# Mutational analysis of a minibinder against a bacterial SnoaL-like domain-containing protein

Target sequence: MTDISLQTLLDERDITRGLSRFARVLDTKSWDQLGEVFAADLRFDYGTGVEQHGMAELRDNMTRFLDKCGGTQHLIGSILVDVDGDRATSRAYVQARHQRTGDHAGPVFDSNGEYIDQWERRAEGWRIVRRDARWASQTGDPAIIGAGNSELG

Starting binder, 71 residues: RRIRRSLEDPNLGFFLFAMILQSDFEISESSESDYYEVDEDTRTLTLSWGGYEFTAKLTPKQMEAVLRRVE

Backbone model:
């Protein structure tokens, strides 16, 4: 029988902080810090049924639309974590707000969904080894993320 | 082959939109009812959803995934 132990609580805390760190990496576009959250050998599916792998494909996925818009804010919540030794699973909602480059008062595009993550305890700490994203709603102006291939931060 | 259907299942809409976002796409306003179109010969996905029309060129793997989902 697996009781709640101090180590389990610390692991849940570290995983929850990892999800927050993920959001900060995206919102600051600190792409060289993706490895602080994701394993280099991760596999992922961002809602298309097409599995991708590795840090290069993850970075391409993130930059493909986030570099086309301006400020963003990814809020991670409703987090459930289940730790089993050196492996864990988590589920979390994400609400991601996007604005045009340089436009802090204009229209927004919000994309909402869920991350379903598998984690492993690695030498460098907990890392996501599998991510599945599932999208549930969007609101606002989608042209913000598709505005004519202009150079976006 | 070309498939064109009304978009009635919102989960299919989110799937197709995720595919659009992972591609190089064009966007315009649309007054049409919600629909999607898949053209196998040009590997083109068109999604008219929420007052906008998105058009993207898909890779062969992406086209296969779309066809699996809609067929």
């Amino acid at each position: 029988m697996t009781d709640i132990s101090l180590q389990t609580l610390l692991d849940e805390r570290d995983i929850t902080r990892g999800l927050s760190r993920f959001a900060r990496v995206l919102d600051t576009k600190s792409w060289d810090q993706l490895g602080e959250v994701f394993a280099a050998d991760l596999r992922f599916d961002y809602g298309t049924g097409v599995e991708q792998h590795g840090m290069a494909e993850l970075r391409d996925n993130m930059t493909r639309f986030l570099d086309k818009c301006g400020g963003t804010q990814h809020l991670i919540g409703s987090i459930l974590v289940d730790v089993d030794g050196d492996r864990a699973t988590s589920r979390a909602y994400v609400q991601a707000r996007h604005q045009r480059t340089g436009d802090h008062a204009g229209p927004v595009f919000d994309s909402n969904g869920e991350y379903i993550d598998q984690w492993e305890r690695r030498a460098e700490g907990w890392r996501i080894v599998r991510r599945d994203a599932r999208w549930a709603s969007q609101t606002g102006d989608p042209a913000i993320i598709g505005a004519g291939n202009s150079e976006l931060g | 082959r070309r498939i064109r259907r009304s978009l009635e299942d919102p989960n299919l809409g989110f799937f197709l939109f995720a595919m659009i976002l992972q591609s190089d796409f064009e966007i315009s306003e649309s007054s049409e009812s919600d629909y999607y179109e898949v053209d196998e010969d040009t590997r083109t996905l068109t999604l008219s959803w929420g007052g906008y029309e998105f058009t993207a060129k898909l890779t062969p793997k992406q086209m296969e995934a779309v066809l699996r989902r809609v067929e």

The site on this SnoaL-like protein includes a loop around Thr48, strand residues Phe109 and Trp135 to Gln138, and helical segments bearing Arg64, Phe65, Pro142 and Ile145. The starting binder lays its first helix across this surface, while its strands lie against target Gln138, Pro142 and Ala143. All structures and effects on binding are computed estimates, untested by experiment.

Each round mutates the best binder so far, called the parent sequence, and is compared with it.

## Round 1: E26A/Y52A

In the binder's strands, Glu26 has no steady contact and Tyr52 rests on target Pro142. The pair is predicted to be neutral and is not kept. Both alanines merely graze the target, but binder Trp49 gains packing against target Phe109 and Pro142, perhaps offsetting the lost ring.

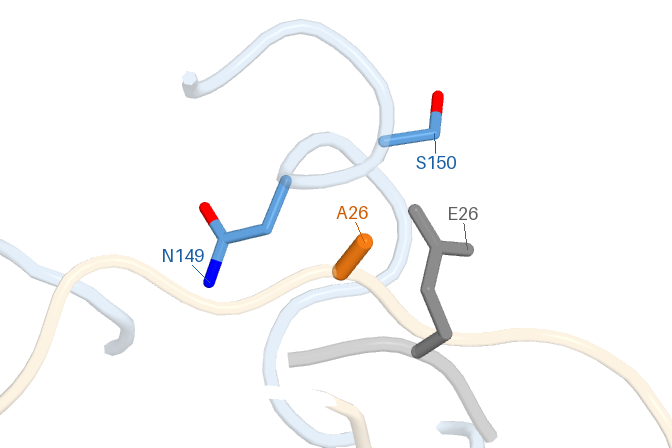
E26A is shown near target Asn149 and Ser150, with the old side chain gray, the new one orange and target residues blue. Each close-up shows one of several predicted models, with close polar atoms joined by dashes; the text follows the consensus of the predictions, so the two can differ.

## Round 2: L21I/F54Y

Leu21, in the binder's first helix, contacts target Ile145, and binder strand residue Phe54 contacts target Pro142. The variant ranks about the same, so the parent sequence stands. Ile21 adds target Phe65 and Tyr54 retains the proline, consistent with conservative exchanges.

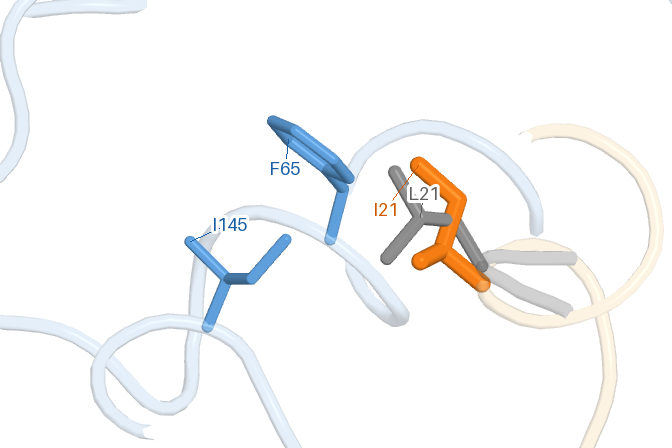
L21I is shown with target Phe65 and Ile145.

## Round 3: M19I

Met19, in the binder's first helix, lies against target Thr48. Predicted affinity rises, and M19I is kept. Ile19 holds the same partner, but the pose shifts: binder Phe14 trades target Ala136 and Ser137 for Phe109, binder Phe17 moves from target Phe109 to Ile145, and the binder's Ser23 backbone hydrogen-bonds to target Arg64. The shorter, stiffer side chain may seat the helix more favorably.

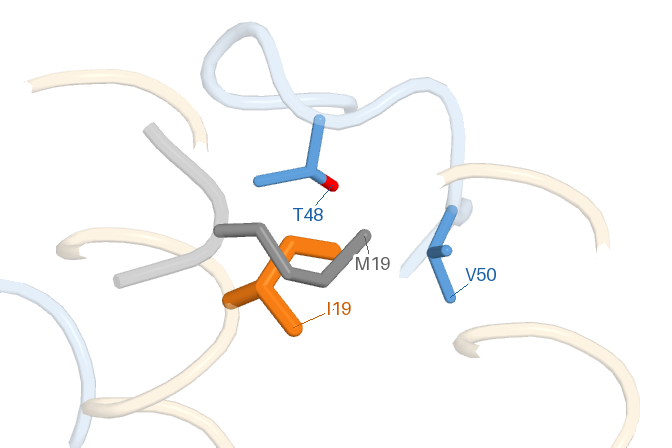
M19I is shown with target Thr48 and Val50.

## Round 4: I19F/L21I

Binder Ile19 touches target Thr48, while binder Leu21 now contacts target Arg64 and Phe65. The variant ranks worse and is discarded. Phe19 extends to target Val50, Ile21 leaves Arg64, and the accompanying contact changes of round 3 reverse. The bulky ring may displace the helix, although L21I could contribute.

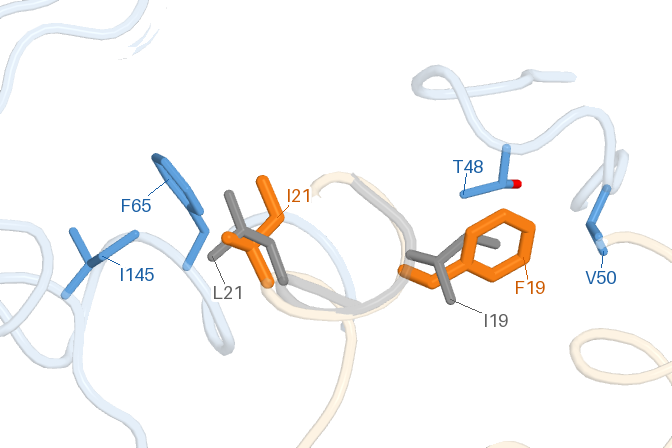
I19F/L21I is shown with target Thr48, Val50, Phe65 and Ile145, the old binder overlaid on the new pose.

## Round 5: P10E/F14M/F17W/I19L

Along the binder's first helix, Pro10 touches target Gln138 and Ile19 touches target Thr48. Binder Phe14 and Phe17 share target Phe65 and Ile145, among other partners. The predicted effect is negative, and the mutations are dropped. No reliable pose emerges, so contacts cannot identify the cause.

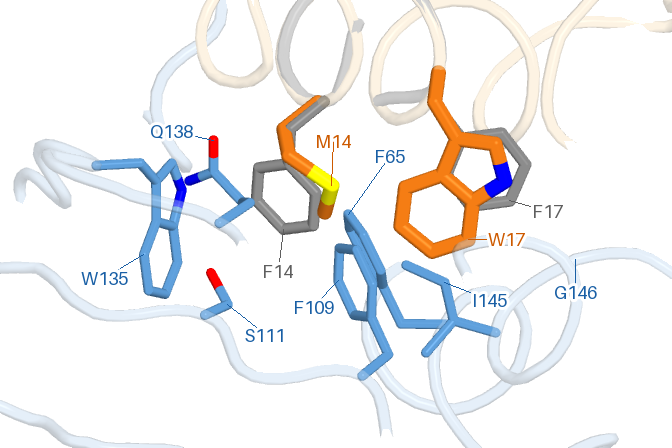
F14M/F17W is overlaid on the earlier pose near target Phe65, Phe109, Trp135 and Ile145.

## Round 6: F14N/L21A

Binder Phe14 sits among target Phe65, Phe109, Trp135 and their neighbors, and binder Leu21 meets target Arg64 and Phe65. This pair ranks better and enters the parent sequence. In a shifted pose, Asn14 hydrogen-bonds to the backbone of target Trp135 and Ala136, Ala21 retains Phe65, and binder Phe17 gains target Phe109 and Gln138. A small amide that both donates and accepts hydrogen bonds plausibly suits exposed strand backbone, though neither mutation is tested alone.

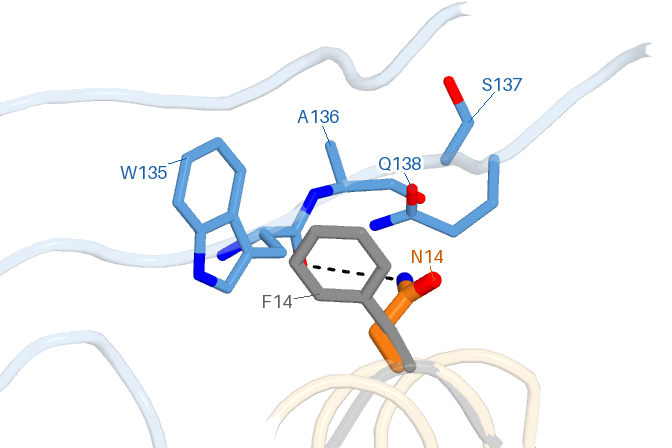
F14N is shown with target Trp135 to Gln138, the old binder overlaid on the new pose.

## Round 7: N14K/A18S

Binder Asn14 bonds to the target strand, and Ala18, a helical turn away, skims target Tyr46 to Thr48 and Trp135. Predicted affinity falls sharply, and the pair is rejected. The variant cannot be placed with confidence. Lysine may be unable to reproduce the amide's bonds, or serine may be too polar for its surroundings.

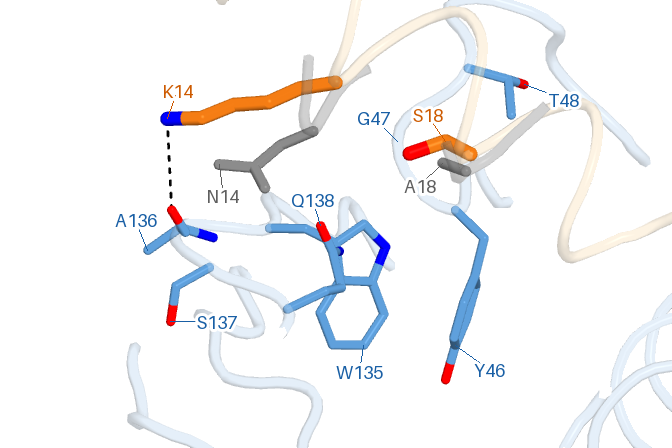
N14K/A18S is shown with target Tyr46 to Thr48 and Trp135 to Gln138.

## Round 8: F15R/S31T/Y35S/G50A

Phe15, in the binder's first helix, leans on target Thr48. Binder loop residues Ser31 and Gly50 and strand residue Tyr35 lack steady contacts. The combination is predicted to be beneficial and is retained. Arg15 keeps Thr48, Ala50 brushes target Pro142, and Thr31 and Ser35 stay off the interface. Binder Gln22 and Tyr52 gain target Asn61 and Ala143, respectively, suggesting a closer fit that no single mutation can claim.

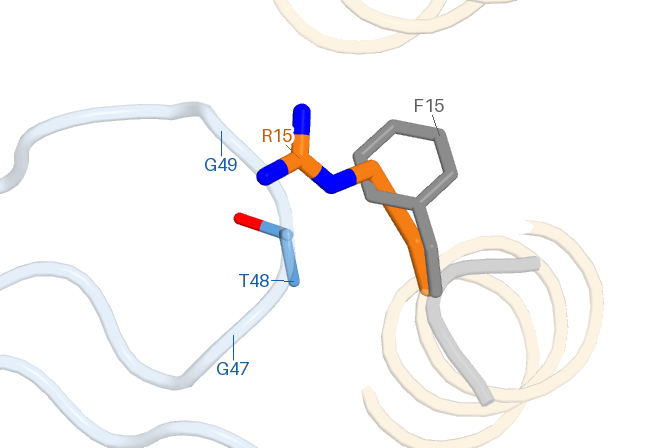
F15R is shown with target Gly47, Thr48 and Gly49.

## Round 9: N14H/F25L/A65T

Binder Asn14 bonds to the target strand, and binder loop residue Phe25 covers target Ile145 and Gly146. Ala65, in the binder's second helix, just reaches target Thr48 to Val50. The variant ranks far worse and is set aside. Without a dependable pose, altered hydrogen bonding, lost aromatic packing and crowding all remain possible causes.

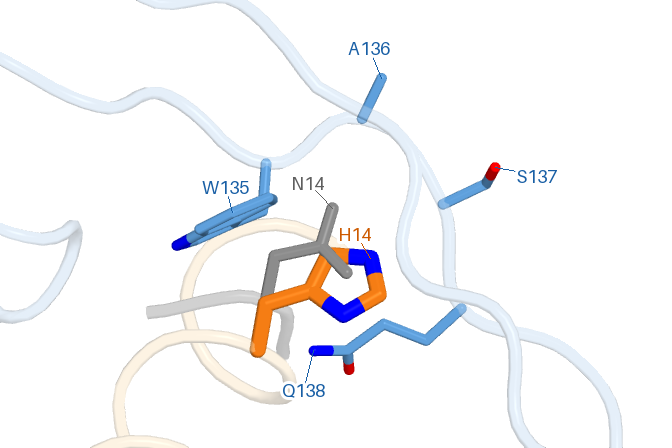
N14H is shown with target Trp135 to Gln138.

## Round 10: F17L/I19V/I27V/A65I

Binder Phe17 nestles among target Phe109, Gln138, Pro142 and Ile145. Binder Ile19 and Ile27 touch target Thr48 and Ala143, respectively, and binder Ala65 grazes the Thr48 loop. The predicted effect is strongly negative, and nothing is kept. The pose is unresolved, but shrinking three contact residues may leave gaps, while Ile65 may crowd the loop.

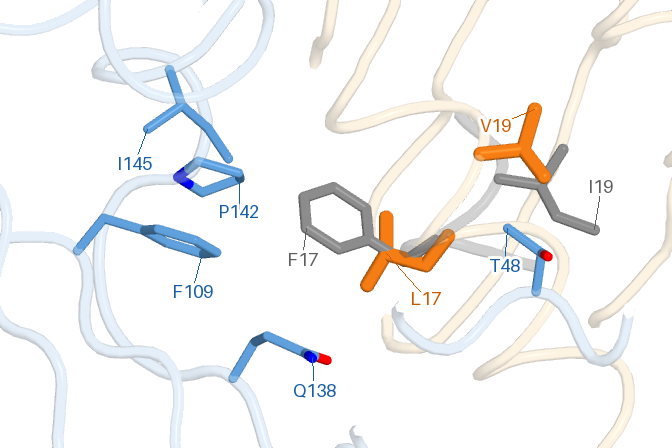
F17L/I19V is shown with target Thr48, Phe109, Gln138, Pro142 and Ile145.

## Round 11: G13H/E29P/Q62K

The binder's Gly13 (first helix) and Glu29 (strand) have no steady partners, and its Gln62 (second helix) lightly touches target Val50. Predicted affinity rises, and all three mutations are carried forward. His13 hydrogen-bonds to target Gln138, as binder Asn14 now does, and binder Ala18 settles against target Gly47. Pro29 and Lys62 add no contacts, making the bonds to Gln138 a likely but unisolated explanation.

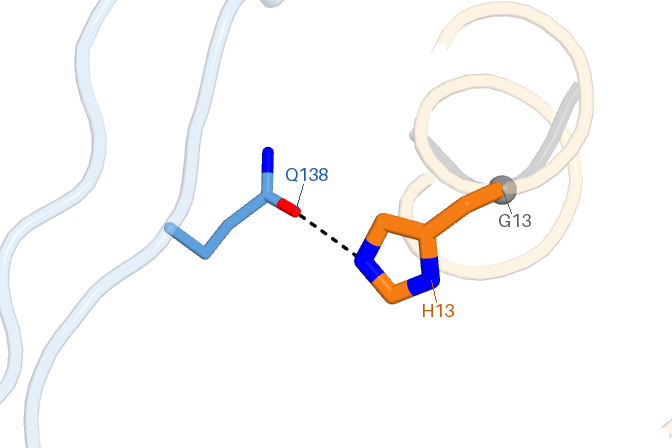
G13H is shown with target Gln138.

## Round 12: R15Q/A21Y/F25V/A50D

Binder Arg15 bonds to the backbone of target Gly47, and binder Phe25 contacts target Lys68, Ile145, Gly146 and Asn149. Binder Ala21 and Ala50 abut target Phe65 and Pro142, respectively. The set is predicted to be strongly deleterious and is dropped. No trustworthy pose results. Tyrosine may be too large, valine too small, or aspartate too polar for these contacts.

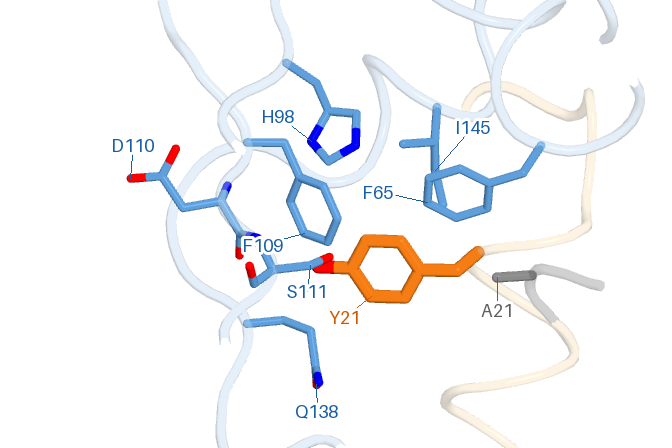
A21Y is overlaid on the earlier pose near target Phe65, His98, Phe109 and Ile145.

## Round 13: F17W/S23Q/F54M/A65L

Binder Phe17 contacts target Phe109, Gln138 and Ile145, and the binder's Ser23 backbone bonds to target Lys68. Binder Phe54 meets target Pro142, while binder Ala65 borders the target's Thr48 loop. Ranking far worse, the variant is discarded. Its placement is uncertain, although enlarging positions 17 and 65 could obstruct close approach.

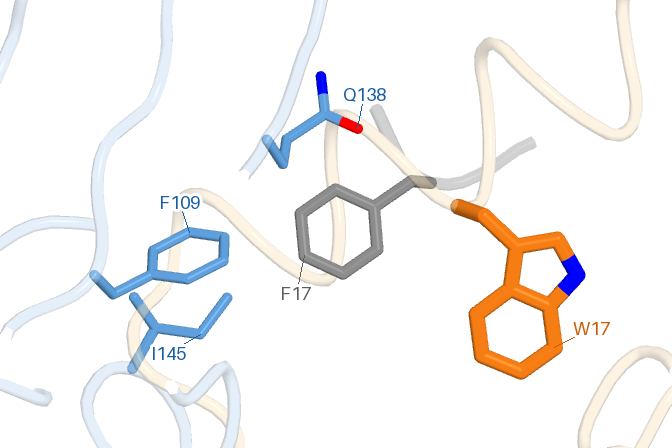
F17W is overlaid on the earlier pose near target Phe109, Gln138 and Ile145.

## Round 14: I20V

Ile20 lies in the binder's first helix without a steady target contact. Predicted affinity is essentially unchanged, and the parent sequence stays. Val20 also lacks a partner, which probably explains the tolerance.

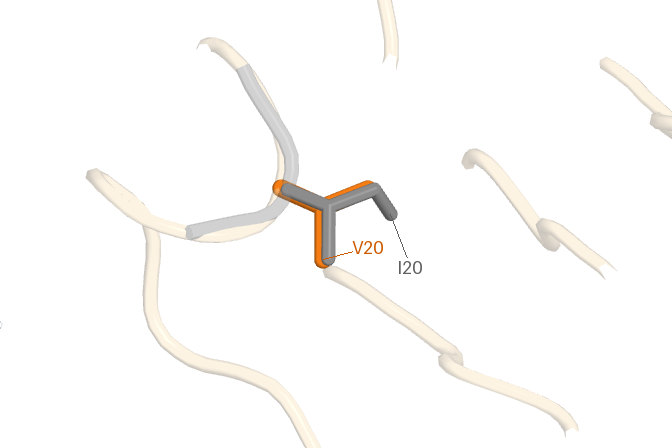
I20V is shown with no target residue close enough to draw.

## Round 15: N14D/Q22Y/I27V/K61R

Binder Asn14 bonds to target Trp135, Ala136 and Gln138, and binder Gln22 to the backbone of target Tyr46. Binder Ile27 and Lys61 touch target Ala143 and Val50, respectively. Predicted affinity falls, and the set is not adopted. Asp14 loses the hydrogen bonds, Tyr22 exchanges the Tyr46 bond for packing and a backbone bond to target Arg64, and Val27 moves to target Gly146. Arg61 adds a bond to the backbone of target Glu51. Losing both amides may outweigh these additions, since aspartate, in particular, lacks a side-chain donor.

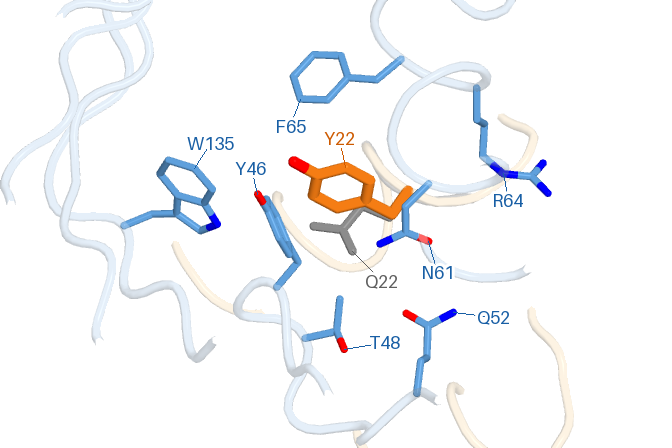
Q22Y is shown with target Tyr46, Thr48, Asn61, Arg64 and Phe65.

## Round 16: T42A/T44I/E71L

Binder loop residues Thr42 and Glu71 and strand residue Thr44 make no lasting target contact. The mutations are predicted to be neutral and are not retained. The replacements likewise stay off the interface, consistent with that result.

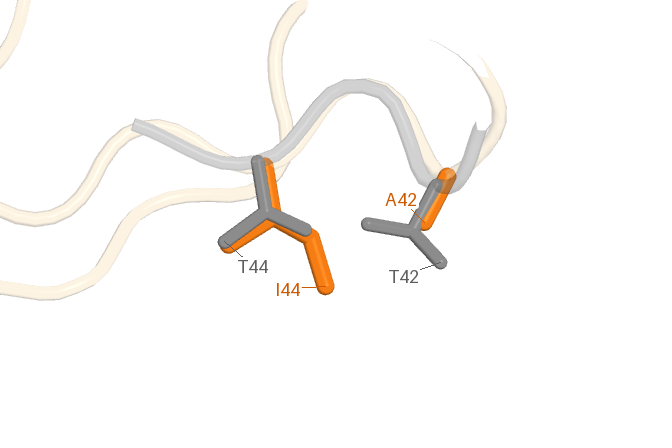
T42A/T44I is shown with no target residue close enough to draw.

## Round 17: N14H/R15H/D24P

Binder Asn14 bonds to the target strand, binder Arg15 bonds to target Gly47, and binder loop residue Asp24 forms a salt bridge with target Arg64. The variant ranks worse and is rejected. His14 keeps bonds to target Ala136 and Gln138 but not Trp135, His15 bonds to the backbone of target Thr48, and Pro24 forfeits the salt bridge. Binder Ser23 and Phe25 also release target Lys68, suggesting a disturbed loop. Because His14 permits a pose here, it probably does not explain round 9 alone.

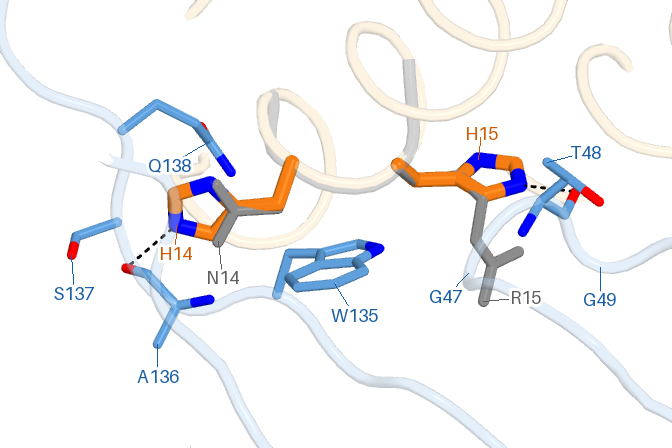
N14H/R15H is shown with target Gly47 to Gly49 and Trp135 to Gln138.

## The resulting design and the target's preferences

The best design comes from round 11 and carries G13H/F14N/F15R/M19I/L21A/E29P/S31T/Y35S/G50A/Q62K. It ranks far better than the start, with a confidently predicted interface.

Final sequence: RRIRRSLEDPNLHNRLFAIIAQSDFEISPSTESDSYEVDEDTRTLTLSWAGYEFTAKLTPKKMEAVLRRVE

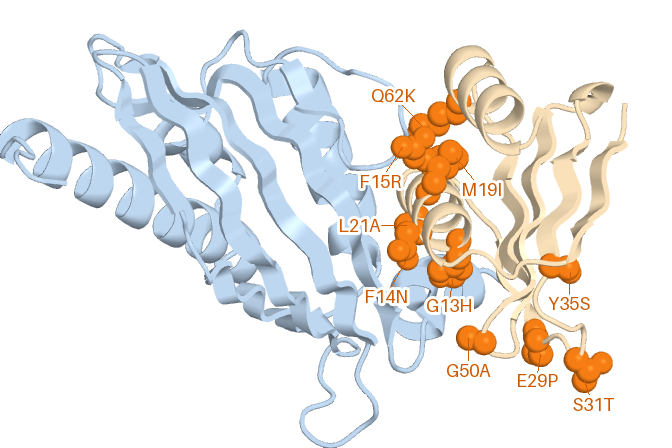
The final complex is shown with the target pale blue, the binder pale orange and mutated side chains as orange spheres.

The predictions favor a first helix that combines hydrogen bonding with closely fitted nonpolar packing. Binder His13 and Asn14 engage the target's Trp135 to Gln138 strand, with a neutral amide apparently preferred at 14. Binder Arg15 and Gln22 bond to the backbone of target Gly47 and Tyr46. Binder Ile19, the only gain isolated by a single mutation, rests on target Thr48. Binder Phe17 spans target Phe109 and Ile145, accompanied by small alanines at 18 and 21.

Beyond that helix, the favored design places binder Trp49, Tyr52 and Phe54 around target Pro142, binder Phe25 over target Ile145, and the acidic binder Asp24 opposite target Arg64.

The predictions disfavor variants that replace binder Asn14, Phe17, Asp24 or Phe25, or enlarge binder Ala18, Ala21 or Ala65, although each of these cautions rests on mutations made in combination.